Nanobody design against a bacterial SCP2 domain-containing protein

The target was a bacterial SCP2 domain-containing protein, possibly a single domain of it.

Target sequence: METHMSDINECLKAANDFKDKMNDNLKVRKLLKRWNPLIHFDTRDSDIKLSFGMSGGMAVSVESGHVGNAELTVTFPTAKDLVDMFYGKLDPTPMYLSGDILVKGHQADVIKLDAITMIIWPEK

Starting nanobody: QVQLVESGGGVVQPGRSLRLSCAASGSGSILLSVGWYRQAPGKQRELVASIRAISGITNYADSVKGRFTISRDNSKNTMYLQMNSLKPEDTAVYYCYALYLISSPNGYITFRAYWGQGTQVTVSS

In silico complex, binder last:
């Protein structure tokens, strides 16, 4: 079994599920209507690269590879971490504390991305 | 630059309650989250509860859901952990933390955590 192929497919599925969930959320659309980033995601344990495009508070593209020039690049240790982030299952606090998540971009963009995951996958 | 001081720990019987406080002073860049970790003897430090600073969303370890409540009073720059229905398994040193997001000149973002010194909670039967 090729674990690498499964990891790519799981990350793409997770990214598209995140996109669909986000686009169904009116709070996200309202809060982020002027935020139009291109975001690159990648992993350190495998050669997974994704591009996630947003316009008007909506996710408009999910593409394999790093396309274009991203405003924000987020690197996770593993493919599982990236999948868990998209499903709101990742507890990022230990990883922030250890420096396992690497981020390039502006602080405000990181905060907006972090907020989206908490808004669309809430536990009230 | 940021100092955290815990209080409210102690020795209690099972089934009782305690309220921990964490007072913050000073300032950092952008606050991302605050919360509580605990460490029992011979165990790894584990996240107990957290609050996202901007969204206000809370997160709890499965072992404390329904029993513990984290809250924050921004006017006092203080957060609290209400611990109800305490069990011997909750015995640990409890540490508060504040996690900040800091930009560097090279465009990378780093995360900086400040920790309290810890307060002992002992639940004995």

The site combined a helical surface, including target Tyr96, Leu97, Gln107, Ile111 and Asp114, with a strand and loop at Val103 to Gly105. The nanobody's CDR1 and CDR2 loops faced the helices, while CDR3 also ran along the strand. All structures and binding outcomes here are predictions, with no experimental measurements behind them. Each round was made from, and compared with, the baseline, meaning the best design so far.

1. R52K+I109V was predicted to bind worse. In the baseline, CDR2 Arg52 formed a salt bridge with target Asp114, and CDR3 Ile109 lay against target Val103 and Val110. The variant could not be placed reliably, so shorter reach at either position is only a possible cause.

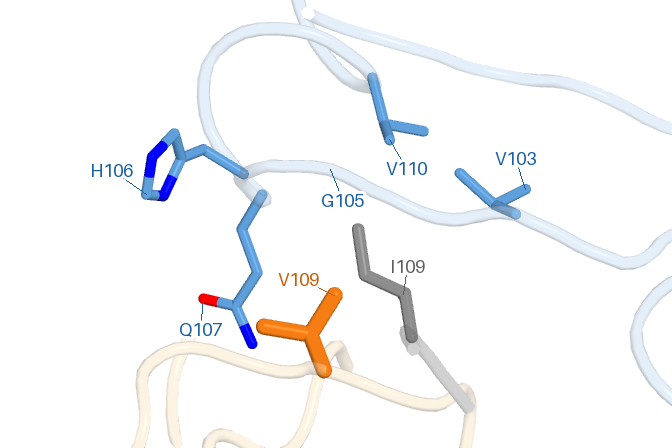
I109V overlaid on the baseline pose, with the old side chain gray, the new one orange, and target residues including Val103 and Val110 blue. Here and below, any dashes link polar atoms that lie close in one sampled model; some don't hold up in repeat predictions, and the text doesn't count them.

2. L99F+G107E underperformed in silico and gave no dependable binding geometry. In CDR3, Leu99 had touched target Tyr96 and Leu97, while Gly107 shared a backbone hydrogen bond with target Gly105. Either larger side chain may have disturbed the loop's fit.

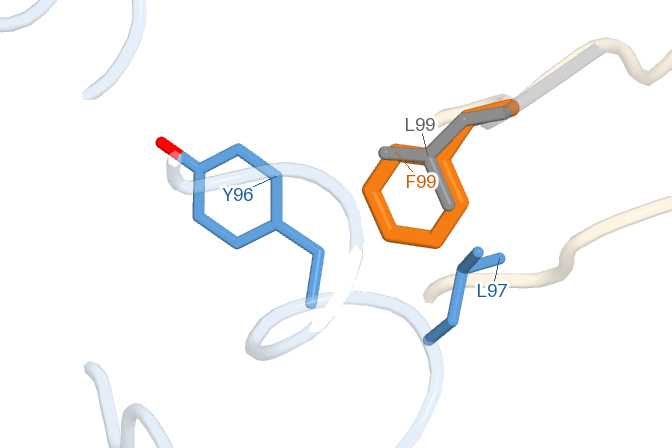
L99F overlaid on the baseline pose beside target Tyr96 and Leu97.

3. F111L was predicted to destabilize the complex. CDR3 Phe111 had rested against target Tyr96 and Val103, and with leucine the binder's placement became uncertain. Since leucine is also hydrophobic, this lone replacement suggests that the ring's size or flat shape mattered.

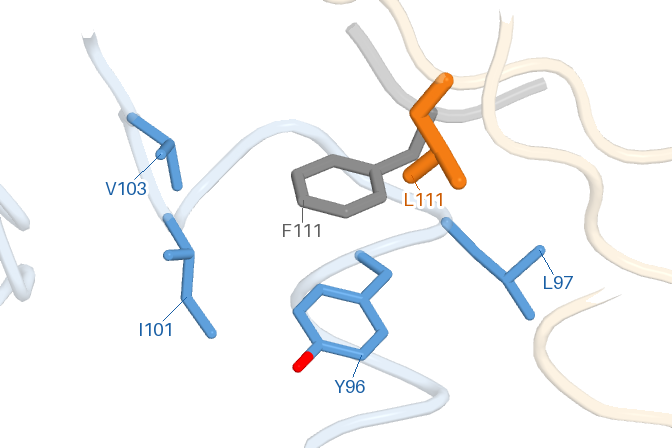
F111L overlaid on the baseline pose near target Tyr96, Leu97 and Val103.

4. R52H+L101F+S103N performed about the same in silico and was not kept. In a shifted pose, binder His52 traded the salt bridge for a hydrogen bond to the target Ile111 backbone and packing against Ile111, Ala115 and Met118. In CDR3, Phe101 added target Ile111, and Asn103 preserved the hydrogen bond to target Gln107. Gains and losses may have cancelled.

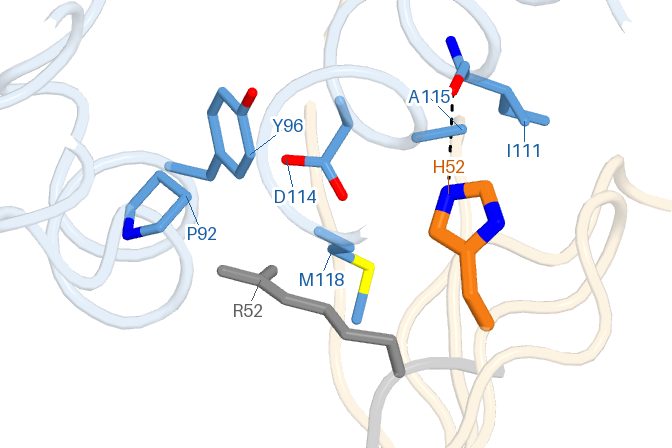
R52H among target Ile111, Asp114, Ala115 and Met118.

5. I30D+L32F was predicted to bind far better and became the baseline. In CDR1, Leu32 had met only target Tyr96, whereas Phe32 also reached Ile111 and Asp114. Binder Asp30 stayed against target Gln107 but gave up Ile111. The ring plausibly filled the space between helices more fully, although neither replacement was tested alone.

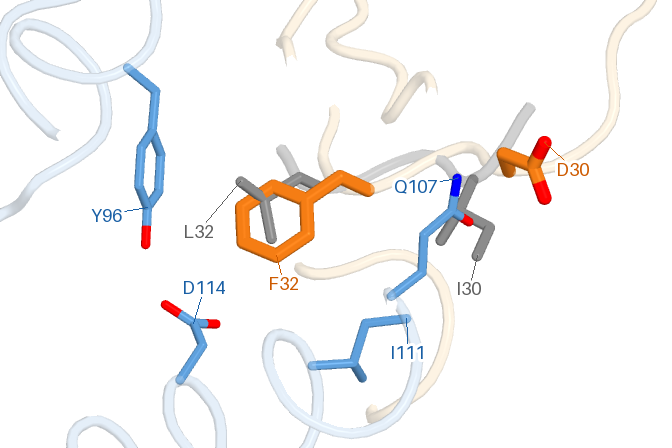
I30D+L32F with target Tyr96, Gln107, Ile111 and Asp114.

6. D30L+F32L underperformed the new baseline in silico. Binder Leu30 picked up target Ile111, and Leu32 kept the same neighbors as the ring. Elsewhere, binder Arg52 gained a hydrogen bond to target Thr93, while binder Asn59 lost one to target Asp91. These contacts do not settle the cause, though leucine may have fitted position 32 less snugly.

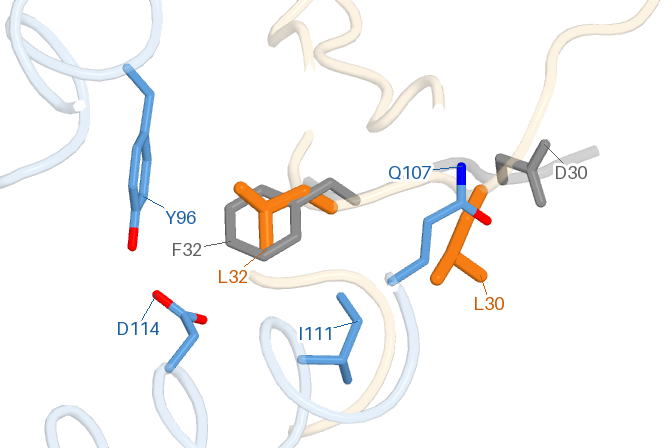
D30L+F32L with target Tyr96, Gln107, Ile111 and Asp114.

7. G107R+Y108F+I109S was predicted to destabilize the complex severely, and no trustworthy pose emerged. This CDR3 stretch had made backbone hydrogen bonds to target Val103 and Gly105, with binder Tyr108 lying on target Lys104. Losing glycine's flexibility or isoleucine's hydrophobic bulk could have undone that pairing.

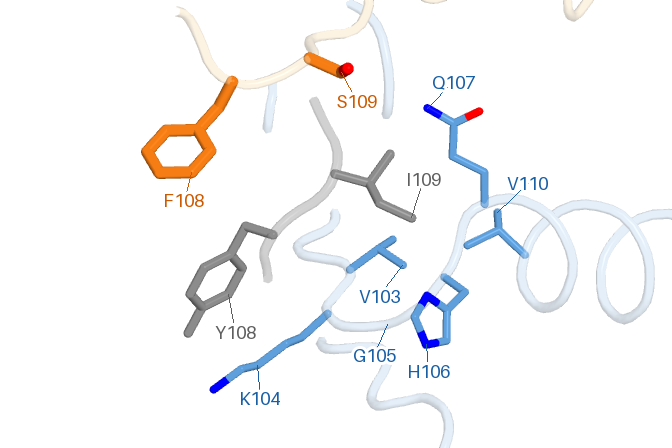
Y108F+I109S overlaid on the baseline pose along target Val103 to Gln107.

8. With D30L+T58P+I109L, predicted binding was worse. Binder Leu30 added target Ile111, Leu109 retained isoleucine's contacts, and CDR2 position 58 remained peripheral. The contacts offer no explanation; proline's backbone constraint or leucine's different branching might be responsible.

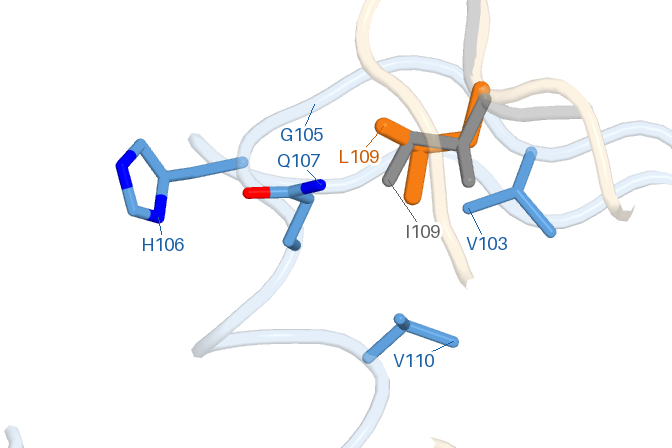
I109L beside target Val103, His106, Gln107 and Val110.

9. F32I+R52T underperformed by a wide margin in silico, leaving the binder's position unresolved. Binder Phe32 had spanned target Tyr96, Ile111 and Asp114, while binder Arg52 formed salt bridges with target Asp91 and Asp114. Removing both ring and charge probably left this region poorly matched.

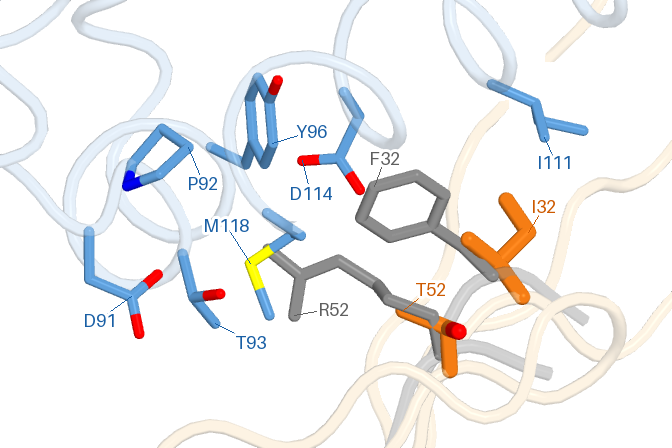
F32I+R52T overlaid on the baseline pose near target Asp91, Tyr96, Ile111 and Asp114.

10. L101W was predicted to bind worse. CDR3 Leu101 had touched target Gln107 and Ile111, with a backbone hydrogen bond to Gln107. Tryptophan added target Val110 but lost that bond, suggesting that its bulk displaced the loop.

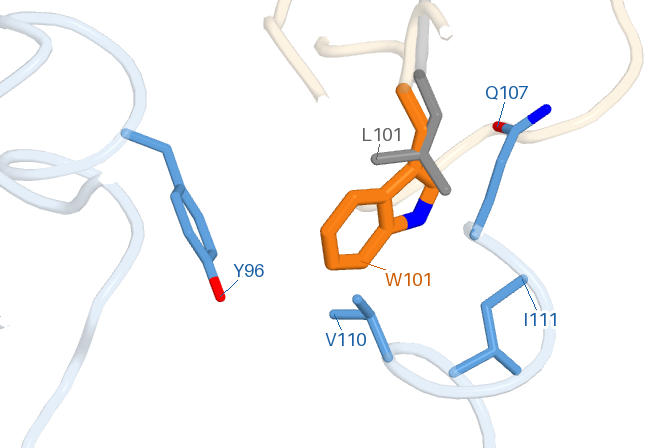
L101W with target Tyr96, Gln107, Val110 and Ile111.

11. N106D outperformed the baseline in silico and was carried forward. This CDR3 residue only grazed target Lys104 before and after, so direct contacts do not explain the gain. Longer-range attraction between the new negative charge and that lysine is one possibility.

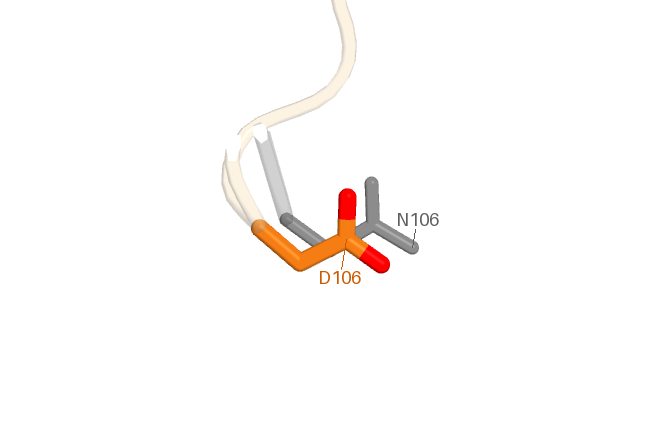
N106D, with no target residue close enough to be drawn.

12. T58N+F111W was predicted to destabilize the complex. Binder Asn58 made no lasting contact, and Trp111 added target Val110 to Tyr96 and Val103. However, binder Phe32, Leu47 and Leu99 lost touch with target Ile111, Thr93 and Tyr96, respectively. The larger ring may have pried neighboring surfaces apart.

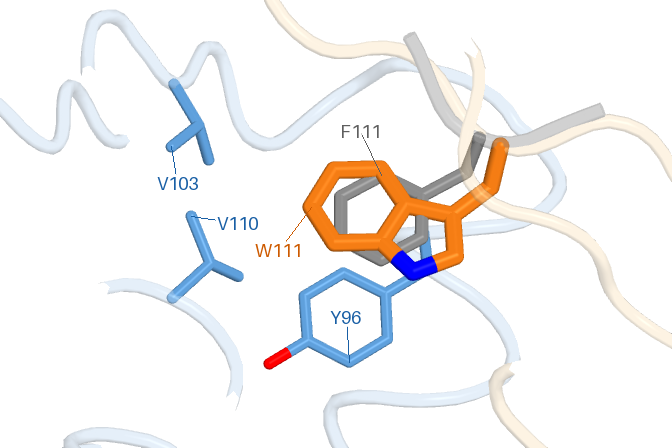
F111W against target Tyr96, Val103 and Val110.

13. S29G+D30L+L99I was predicted to bind better, and all three replacements were kept. CDR1 position 29 still made no stable contact, while Leu30 added hydrophobic packing on target Ile111. Binder Ile99 kept target Leu97 but released Tyr96; binder Phe111 gained Leu97 as framework Tyr37 lost it. D30L had also appeared in two rejected variants, so it cannot simply take the credit.

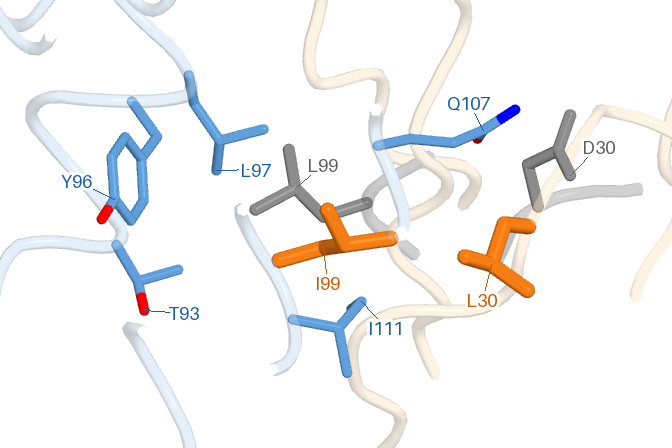
D30L+L99I with target Tyr96, Leu97, Gln107 and Ile111.

14. For S103Q+I109W, predicted binding was far worse, with no reliable arrangement of the complex. Binder Ser103 had only brushed target Gln107, whereas Ile109 bonded to the target Val103 backbone and nestled among Val103, Gln107 and Val110. Crowding by tryptophan seems the likelier cause, though it was not isolated.

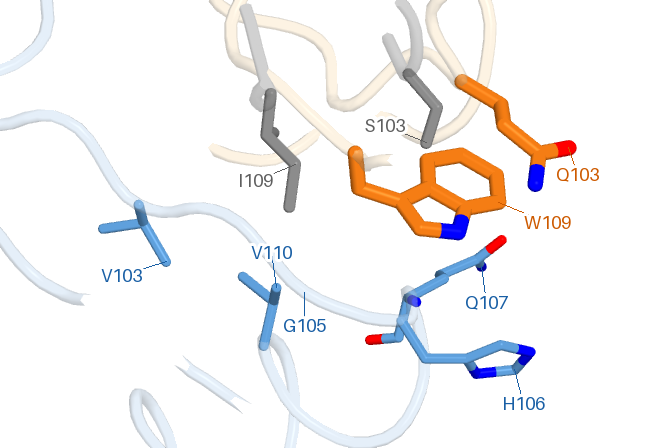
S103Q+I109W near target Val103, Gln107 and Val110.

15. N59P+L101I left predicted binding essentially unchanged, and the baseline stood. CDR2 position 59 exchanged target Glu123 for Met118, and binder Ile101 added target Val110. CDR2 also gained packing on target Leu31 and Ala115, while its Arg52 lost packing on Asp114. Broader contact brought no clear computed benefit.

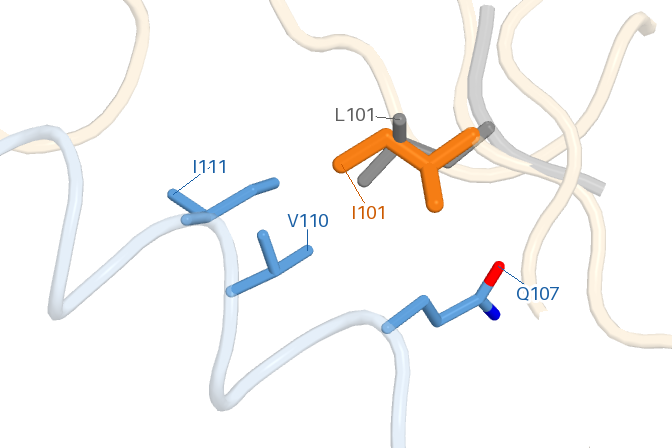
L101I beside target Gln107, Val110 and Ile111.

16. L101A+A113M was predicted to stabilize the complex and became the baseline. In CDR3, Ala101 kept target Gln107 but let go of Ile111, while Met113 settled against target Leu97, which alanine had scarcely reached. Binder Leu30, Phe32 and Ile54 gained target Ala108, Thr93 and Ala115, respectively. Trimming one side chain while extending another may have improved the overall seating.

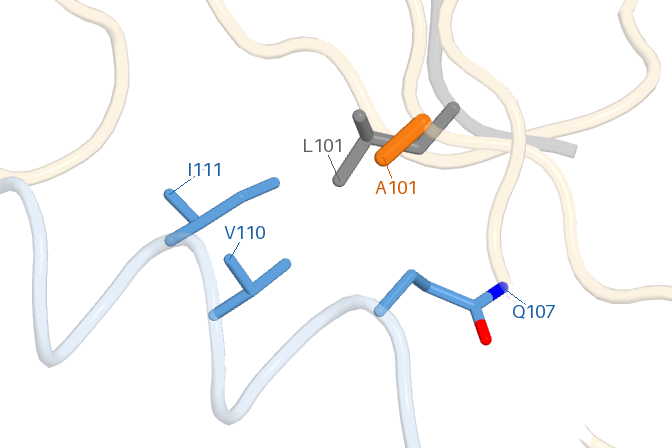
L101A beside target Gln107, Val110 and Ile111.

17. F32Y+S103A greatly underperformed in silico and yielded no credible pose. Binder Phe32 had sat among target Thr93, Tyr96, Ile111 and Asp114, and Ser103 had hydrogen-bonded to target Gln107. Forcing a hydroxyl into the first site, removing one from the second, or both could account for this.

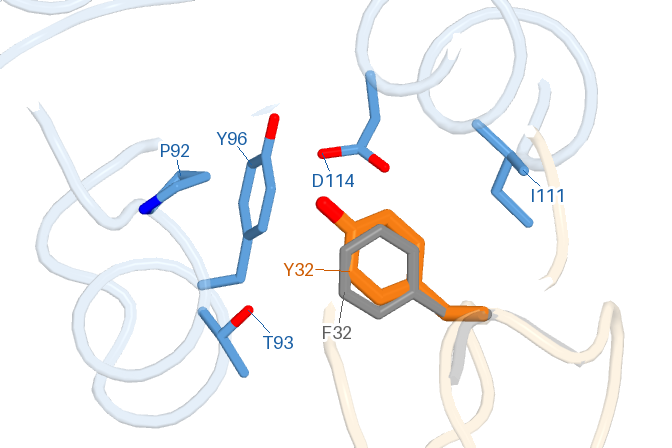
F32Y overlaid on the baseline pose among target Thr93, Tyr96, Ile111 and Asp114.

The best design came from round 16. It carried S29G+I30L+L32F+L99I+L101A+N106D+A113M and was predicted to bind far better than the starting nanobody, with a confidently modelled interface.

Final nanobody: QVQLVESGGGVVQPGRSLRLSCAASGSGGLLFSVGWYRQAPGKQRELVASIRAISGITNYADSVKGRFTISRDNSKNTMYLQMNSLKPEDTAVYYCYAIYAISSPDGYITFRMYWGQGTQVTVSS

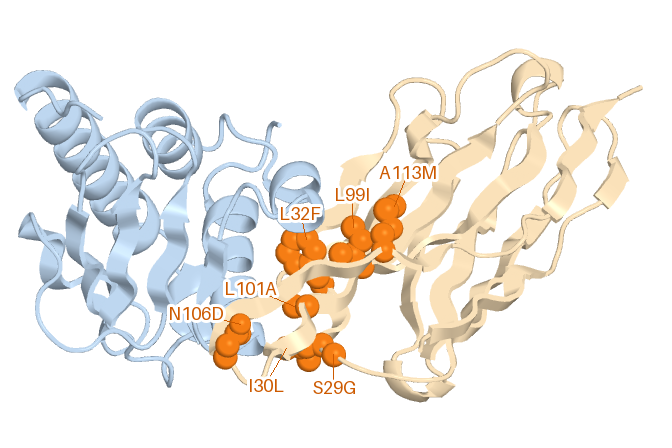
The final complex, with the target pale blue, the binder pale orange, and side chains that differ from the start as orange spheres.

The predictions favor a binder that covers the target's helices with well-fitted hydrophobic side chains and pairs its CDR3 backbone with target Val103 and Gly105. On the binder, that means phenylalanine at 32 and 111 around target Tyr96, and glycine at 107 and isoleucine at 109 along the strand. Binder Arg52 complements target Asp114, although histidine was tolerated in one combination. A small polar residue at binder 103 can hydrogen-bond to target Gln107, and aspartate is favored over asparagine at binder 106. Binder Leu30 and a small Ala101 near target Gln107, with Ile99 and Met113 on target Leu97, are supported only as parts of combinations.

The predictions disfavor tryptophan at binder 101 and leucine at 111, each tested alone. Less directly, they argue against tryptophan at 111, large charged residues at 107, and even conservative replacements of Phe32 or Ile109.